Student: A lone tryptophan sits among glutamates at this site on the DUF5348 domain-containing protein of Ruminiclostridium papyrosolvens.

The target is: MNSNYLKALERLKSAKSEIESFWEEGQNDNKGFENKQAYRILENVIENMGTAVYKLKRYSMQTIEGELLEHSHLDKFELIRNDNGKGIGYSFSCGDYLEVFDNESREWYAGRVEHTTRSGVTGYYFYCNELGHPFLYSGMKARVRRDE

The starting three-helix minibinder is: MAIALLRYYRKAFRLLRDEYTKIKVKYEDAKDDGVLNPERIKSLLHKLKELRGKWRNLRMSMGDDPEFKHLRERIERREKKVEAIEEALEALQ

Co-folded model of the target and the binder:
Amino acid sequence: MNSNYLKALERLKSAKSEIESFWEEGQNDNKGFENKQAYRILENVIENMGTAVYKLKRYSMQTIEGELLEHSHLDKFELIRNDNGKGIGYSFSCGDYLEVFDNESREWYAGRVEHTTRSGVTGYYFYCNELGHPFLYSGMKARVRRDE
Amino acid sequence: MAIALLRYYRKAFRLLRDEYTKIKVKYEDAKDDGVLNPERIKSLLHKLKELRGKWRNLRMSMGDDPEFKHLRERIERREKKVEAIEEALEALQ
């Protein structure tokens, strides 16, 4: 994430903390119609700021880049790290966040691991509208975000 | 001492709210994308029930102390928010 977006993230964290402090102290005198409305509006603002911080923070984390490998006996995929050839110690489950590199566009795309049900097509795929939900395969270039 | 205890409870409240945010984002993403299958619903329900228990335990740890009345009321509203998502998920089963 570029330095301007990192600055914006830090400002958002700081603003949320400051607004929350005022909101917490303001509850000591929360009588009357206007104060009840302000309380509810600020509560929603703080929650929405928390969601935005959570989502942005993901892209400030370091990446672990590698290639997917299918474990056929377990019917699941693991990321094999480019830097040491070792797996990341877990297999992906449905709903897990993943980023995939598309060779045609030469861009990284964000999405999730999902599984098709019994309704005609079977397998794990990368849920991403921009890429048309491609199936996962061994050798697929991918990465995960870690706070380590 | 009382100030330190209030600071502790407010910090604990914020940590549980962060946990709620993570679960809510996963729920909303799956719902909006139409990928809430039974295994996802079951997993989310498990996490939500655990979270509601953590909220309840935090609230109960404050006892009936009038100093924490407002914070207990905030936690009760959070318990209701979690319960609302649980009910929505249970309706899909």

Tutor: That is target W23, on a surface spanning helices, strands and a loop. Every structure and outcome here is predicted, with no experimental check.

Student: Binder R10 and R14 pair with target E24, while binder R40 meets target C94, E114 and R112. Would R10→L/R14→Q/R40→K hurt binding?

Tutor: Yes, it's predicted to hurt badly. K40 keeps the E114 salt bridge, but L10 and Q14 lose contact. Removing positive charge from an acidic patch probably contributes.

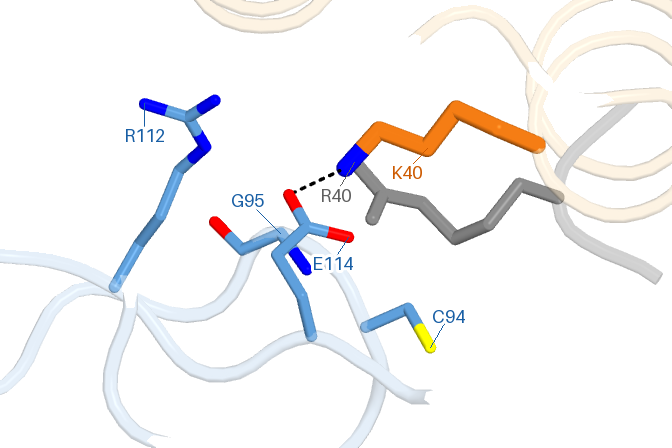
R40→K near target C94, R112 and E114, with the old side chain gray, the new orange and target residues blue. These views use one predicted model apiece and draw its polar contacts as dashes; only those that persist from model to model count as bonds in the text.

Student: Binder R10, R17 and R77 pair with target E24, E20 and E43, and R77 also bonds to target Y39. Would R10→I/R17→V/R77→F be an upgrade?

Tutor: No, a predicted downgrade. I10 and V17 disengage, and F77 merely rests against E43. Nonpolar groups cannot replace salt bridges, though which loss matters is unclear.

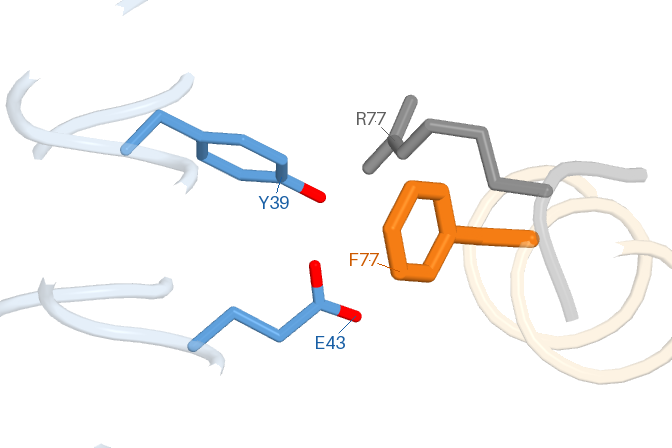
R77→F near target Y39 and E43.

Student: Binder K22 lies against target Y54, K81 pairs with target E47, and R77 is as before. Would you expect K22→R/R77→H/K81→M to destabilise the complex?

Tutor: Yes, it's likely destabilised. R22 stays on Y54, but H77 only grazes E43 and M81 lets go. Lost charge pairing may be responsible.

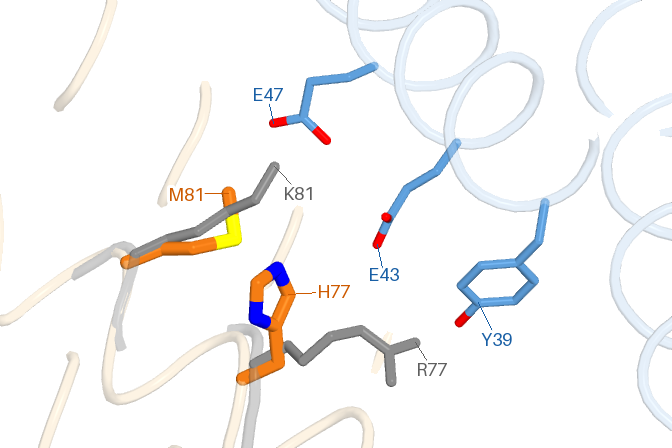
R77→H/K81→M near target Y39, E43 and E47.

Student: Binder R40 touches target C94 and pairs with E114, close to R112. Is R40→A enhancing, neutral or detrimental for affinity?

Tutor: Enhancing, as modelled, so it becomes the current lead. A40 still touches C94, while binder K26 reaches target G95 and binder D29 shifts from target Y97 to R112. Less bulk and less repulsion from R112 probably outweigh the lost salt bridge.

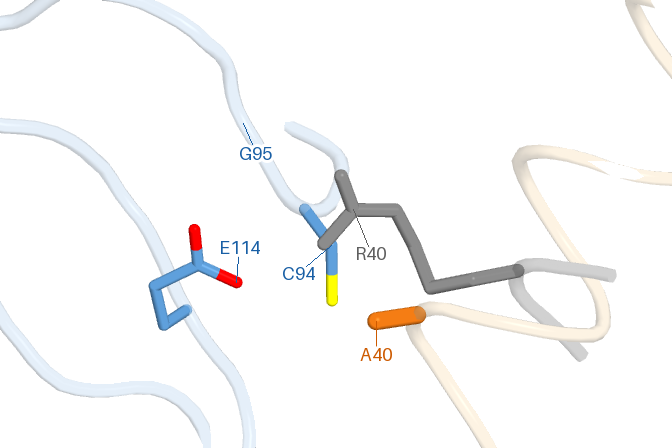
R40→A near target C94, G95 and E114.

Student: Binder R17 pairs with target E20 near K16, binder E39 contacts target C94, H115 and Y124, and binder H70 brushes target Q27. Would R17→M/E39→R/H70→M hurt?

Tutor: No, likely no real effect, and the lead stands. M17 disengages, R39 trades C94 for a salt bridge with target D75, and M70 settles against Q27. Gains and losses may cancel.

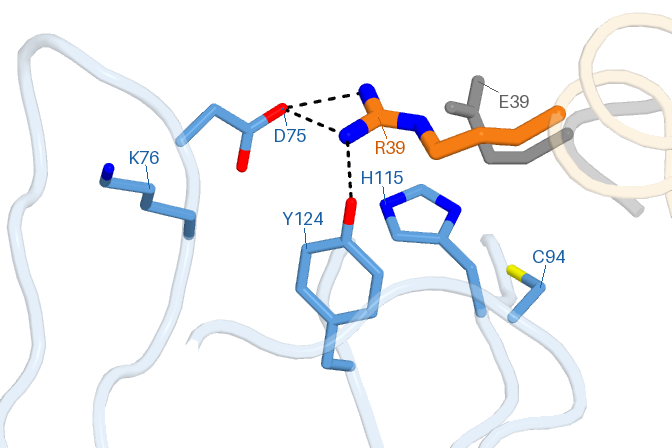
E39→R near target D75, H115 and Y124.

Student: Binder N37 bonds to the backbone of target H115, and binder L71 has no lasting contact. Suppose we try N37→S/L71→V. An upgrade?

Tutor: Yes, a predicted upgrade, and both carry forward. S37 keeps the bond and V71 stays off the target. Binder H70 and R74 gain bonds to the backbone of target Q27 and E24, suggesting better seating, though neither swap can be credited alone.

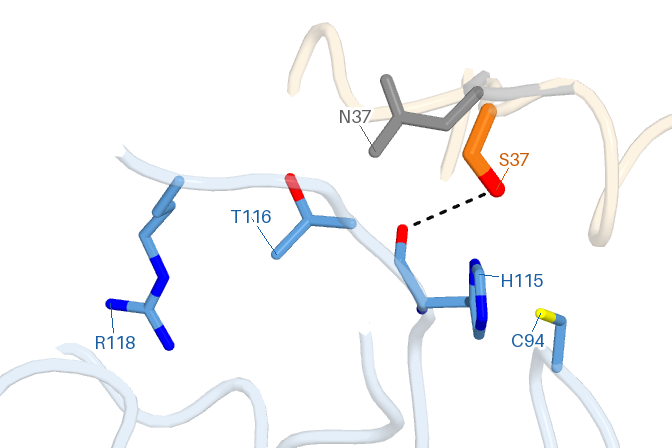
N37→S near target C94 and H115.

Student: Binder E67, in a loop, makes no regular target contact. Would E67→S destabilise the complex?

Tutor: No, stability likely stays the same. Serine makes no contact either, and the lead is unchanged.

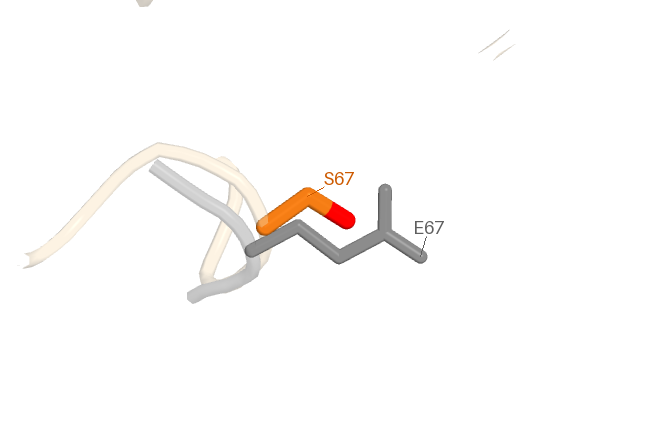
E67→S, with no target residue close enough to draw.

Student: Binder V35 rests on target E114 and Y127, and binder R78 pairs with target E47. How would you classify V35→T/R78→Q?

Tutor: Neutral in the prediction, so it isn't kept. Valine-sized T35 preserves the packing and bonds to target R112, perhaps offsetting Q78, which leaves E47 and just skims target E43.

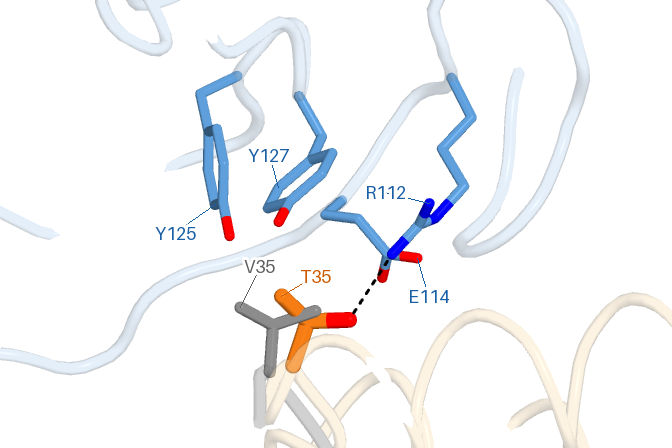
V35→T near target R112, E114 and Y127.

Student: Binder M1 is off the interface, T21 touches target T51 and Y54, and H70 rests on and bonds to target Q27. Would M1→N/T21→I/H70→G hurt?

Tutor: No, it should help, according to the prediction, and this becomes the current lead. N1 stays clear and G70 bonds to Q27 through its own backbone. I21 extends its packing to target E47 and G50. It plausibly fills the space over that glycine, but the swaps share the credit.

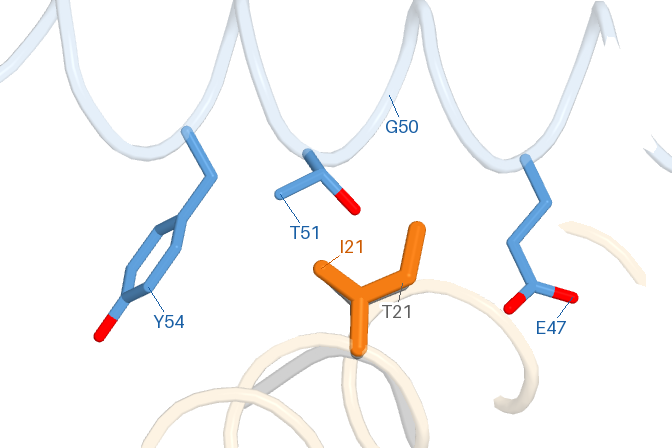
T21→I near target E47, G50, T51 and Y54.

Student: Binder E73 only grazes target Q27. Would E73→Y be an upgrade?

Tutor: No, more of a predicted wash, so the lead holds. Y73 lies against target Y39, but binder R74 loses its bond to that residue, possibly an even trade.

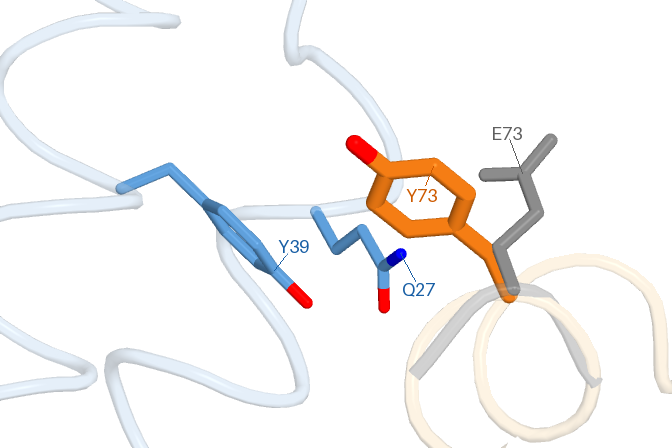
E73→Y near target Q27 and Y39.

Student: Binder I21 covers target G50 and its neighbours, R74 contacts target W23, E24, Q27 and Y39, and R77 holds target Y39 and E43. Would I21→G/R74→Y/R77→E destabilise the complex?

Tutor: Yes, likely severely. G21 loses all packing, and Y74 keeps Q27 and Y39 but leaves W23 and E24. E77 still bonds to Y39, yet puts negative charge beside E43. Any of these could contribute.

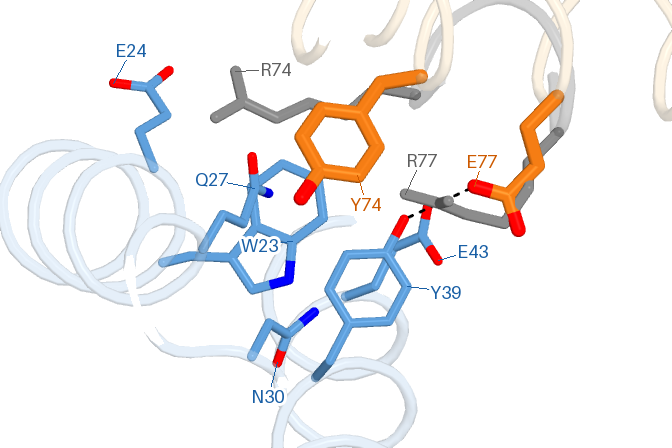
R74→Y/R77→E near target W23, E24, Q27, Y39 and E43.

Student: Binder D33 pairs with target R112 and touches target Y127. Where would you class D33→S?

Tutor: Strongly detrimental, as computed. S33 still touches Y127 and hydrogen-bonds to R112, but the salt bridge is gone, and binder E39 loses target C94 and Y124. Aspartate's charge appears to anchor this end.

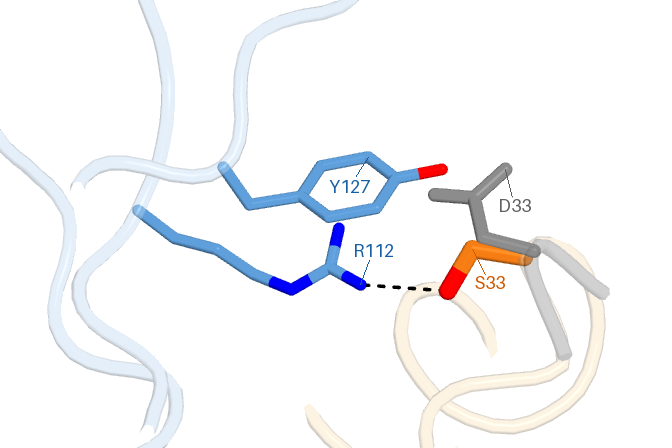
D33→S near target R112 and Y127.

Student: Binder R77 bonds to target Y39 and pairs with target E43. Would R77→Y hurt?

Tutor: No, little change is predicted, and the lead stays. Y77 lies against target R40 and E43, while binder R78 picks up the E43 salt bridge. Arginine at 77 thus seems replaceable, so its loss alone may not explain the earlier setbacks.

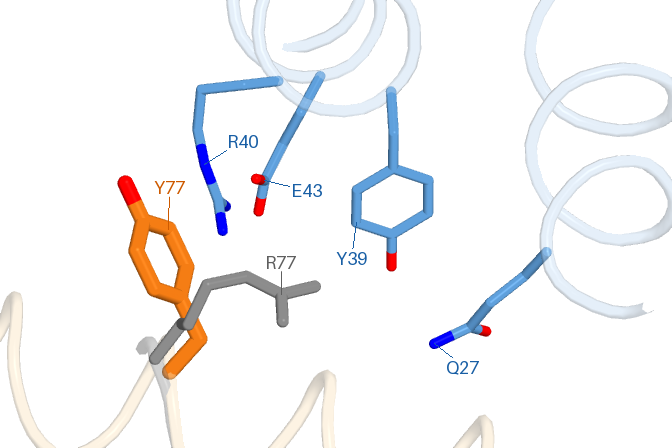
R77→Y near target Y39, R40 and E43.

Student: Binder R14 touches target E20 and pairs with target E24. Suppose it becomes proline, R14→P. An upgrade?

Tutor: No, a modelled downgrade. P14 scarcely reaches E20, and binder R74 slips off E24 too. Proline removes the charge and may also distort the first helix.

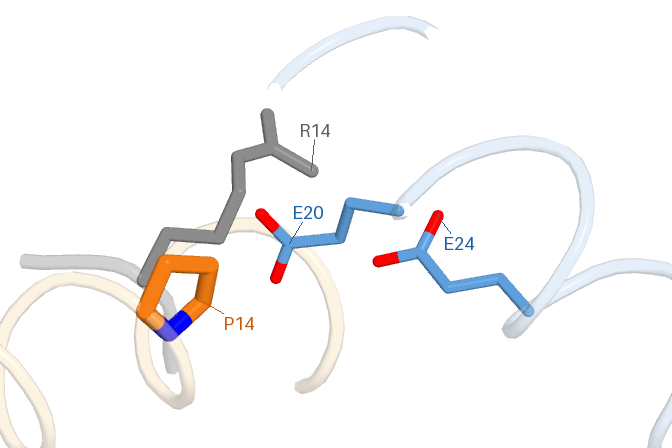
R14→P near target E20 and E24.

Student: Binder I21 sits against target E47, G50, T51 and Y54, and binder E73 brushes target Q27. Would I21→F/E73→R destabilise the complex?

Tutor: Yes, a large loss of stability is expected. F21 gives up T51 and Y54, R73 finds no partner, and binder F13 leaves target W23. The ring may fit poorly, though R73 could share the blame.

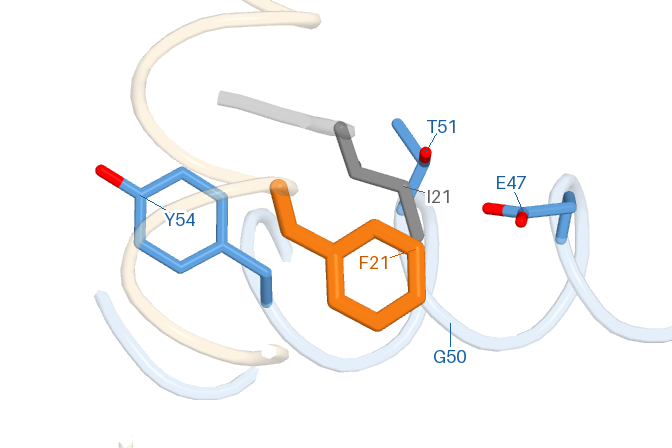
I21→F near target E47, G50, T51 and Y54.

Student: Which design comes out best, and what does this target want?

Tutor: The round nine lead, carrying M1→N/T21→I/N37→S/R40→A/H70→G/L71→V, is predicted to be far better than the start, with a confidently modelled interface.

Its sequence is: NAIALLRYYRKAFRLLRDEYIKIKVKYEDAKDDGVLSPEAIKSLLHKLKELRGKWRNLRMSMGDDPEFKGVRERIERREKKVEAIEEALEALQ

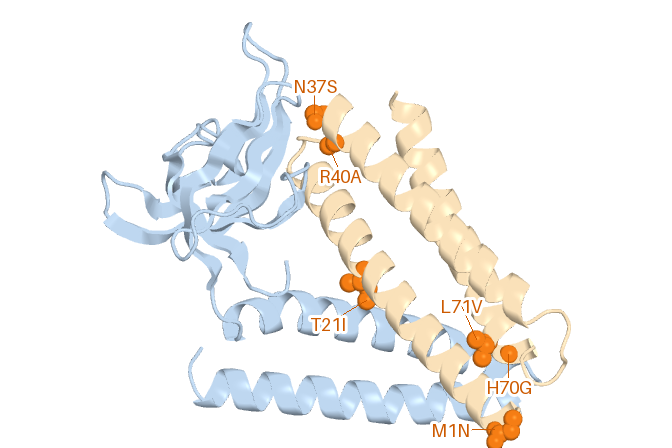
The final complex, target pale blue and binder pale orange, with side chains that differ from the start as orange spheres.

Tutor: The predictions favor positive side chains facing the target's acidic helices: binder R10 and R14 near E24, and K24 and K81 at E47. Binder F13 and R74 cover target W23. Across from target R112, they favor negative charge at binder 33 and a small, uncharged residue at 40, the clearest lessons from single swaps. Grouped swaps suggest a medium, branched hydrophobic residue at 21, over target G50 and Y54, while 67, 73 and 77 tolerate some change. They disfavor serine at 33, proline at 14, removing several positive charges together and, less certainly, glycine or phenylalanine at 21.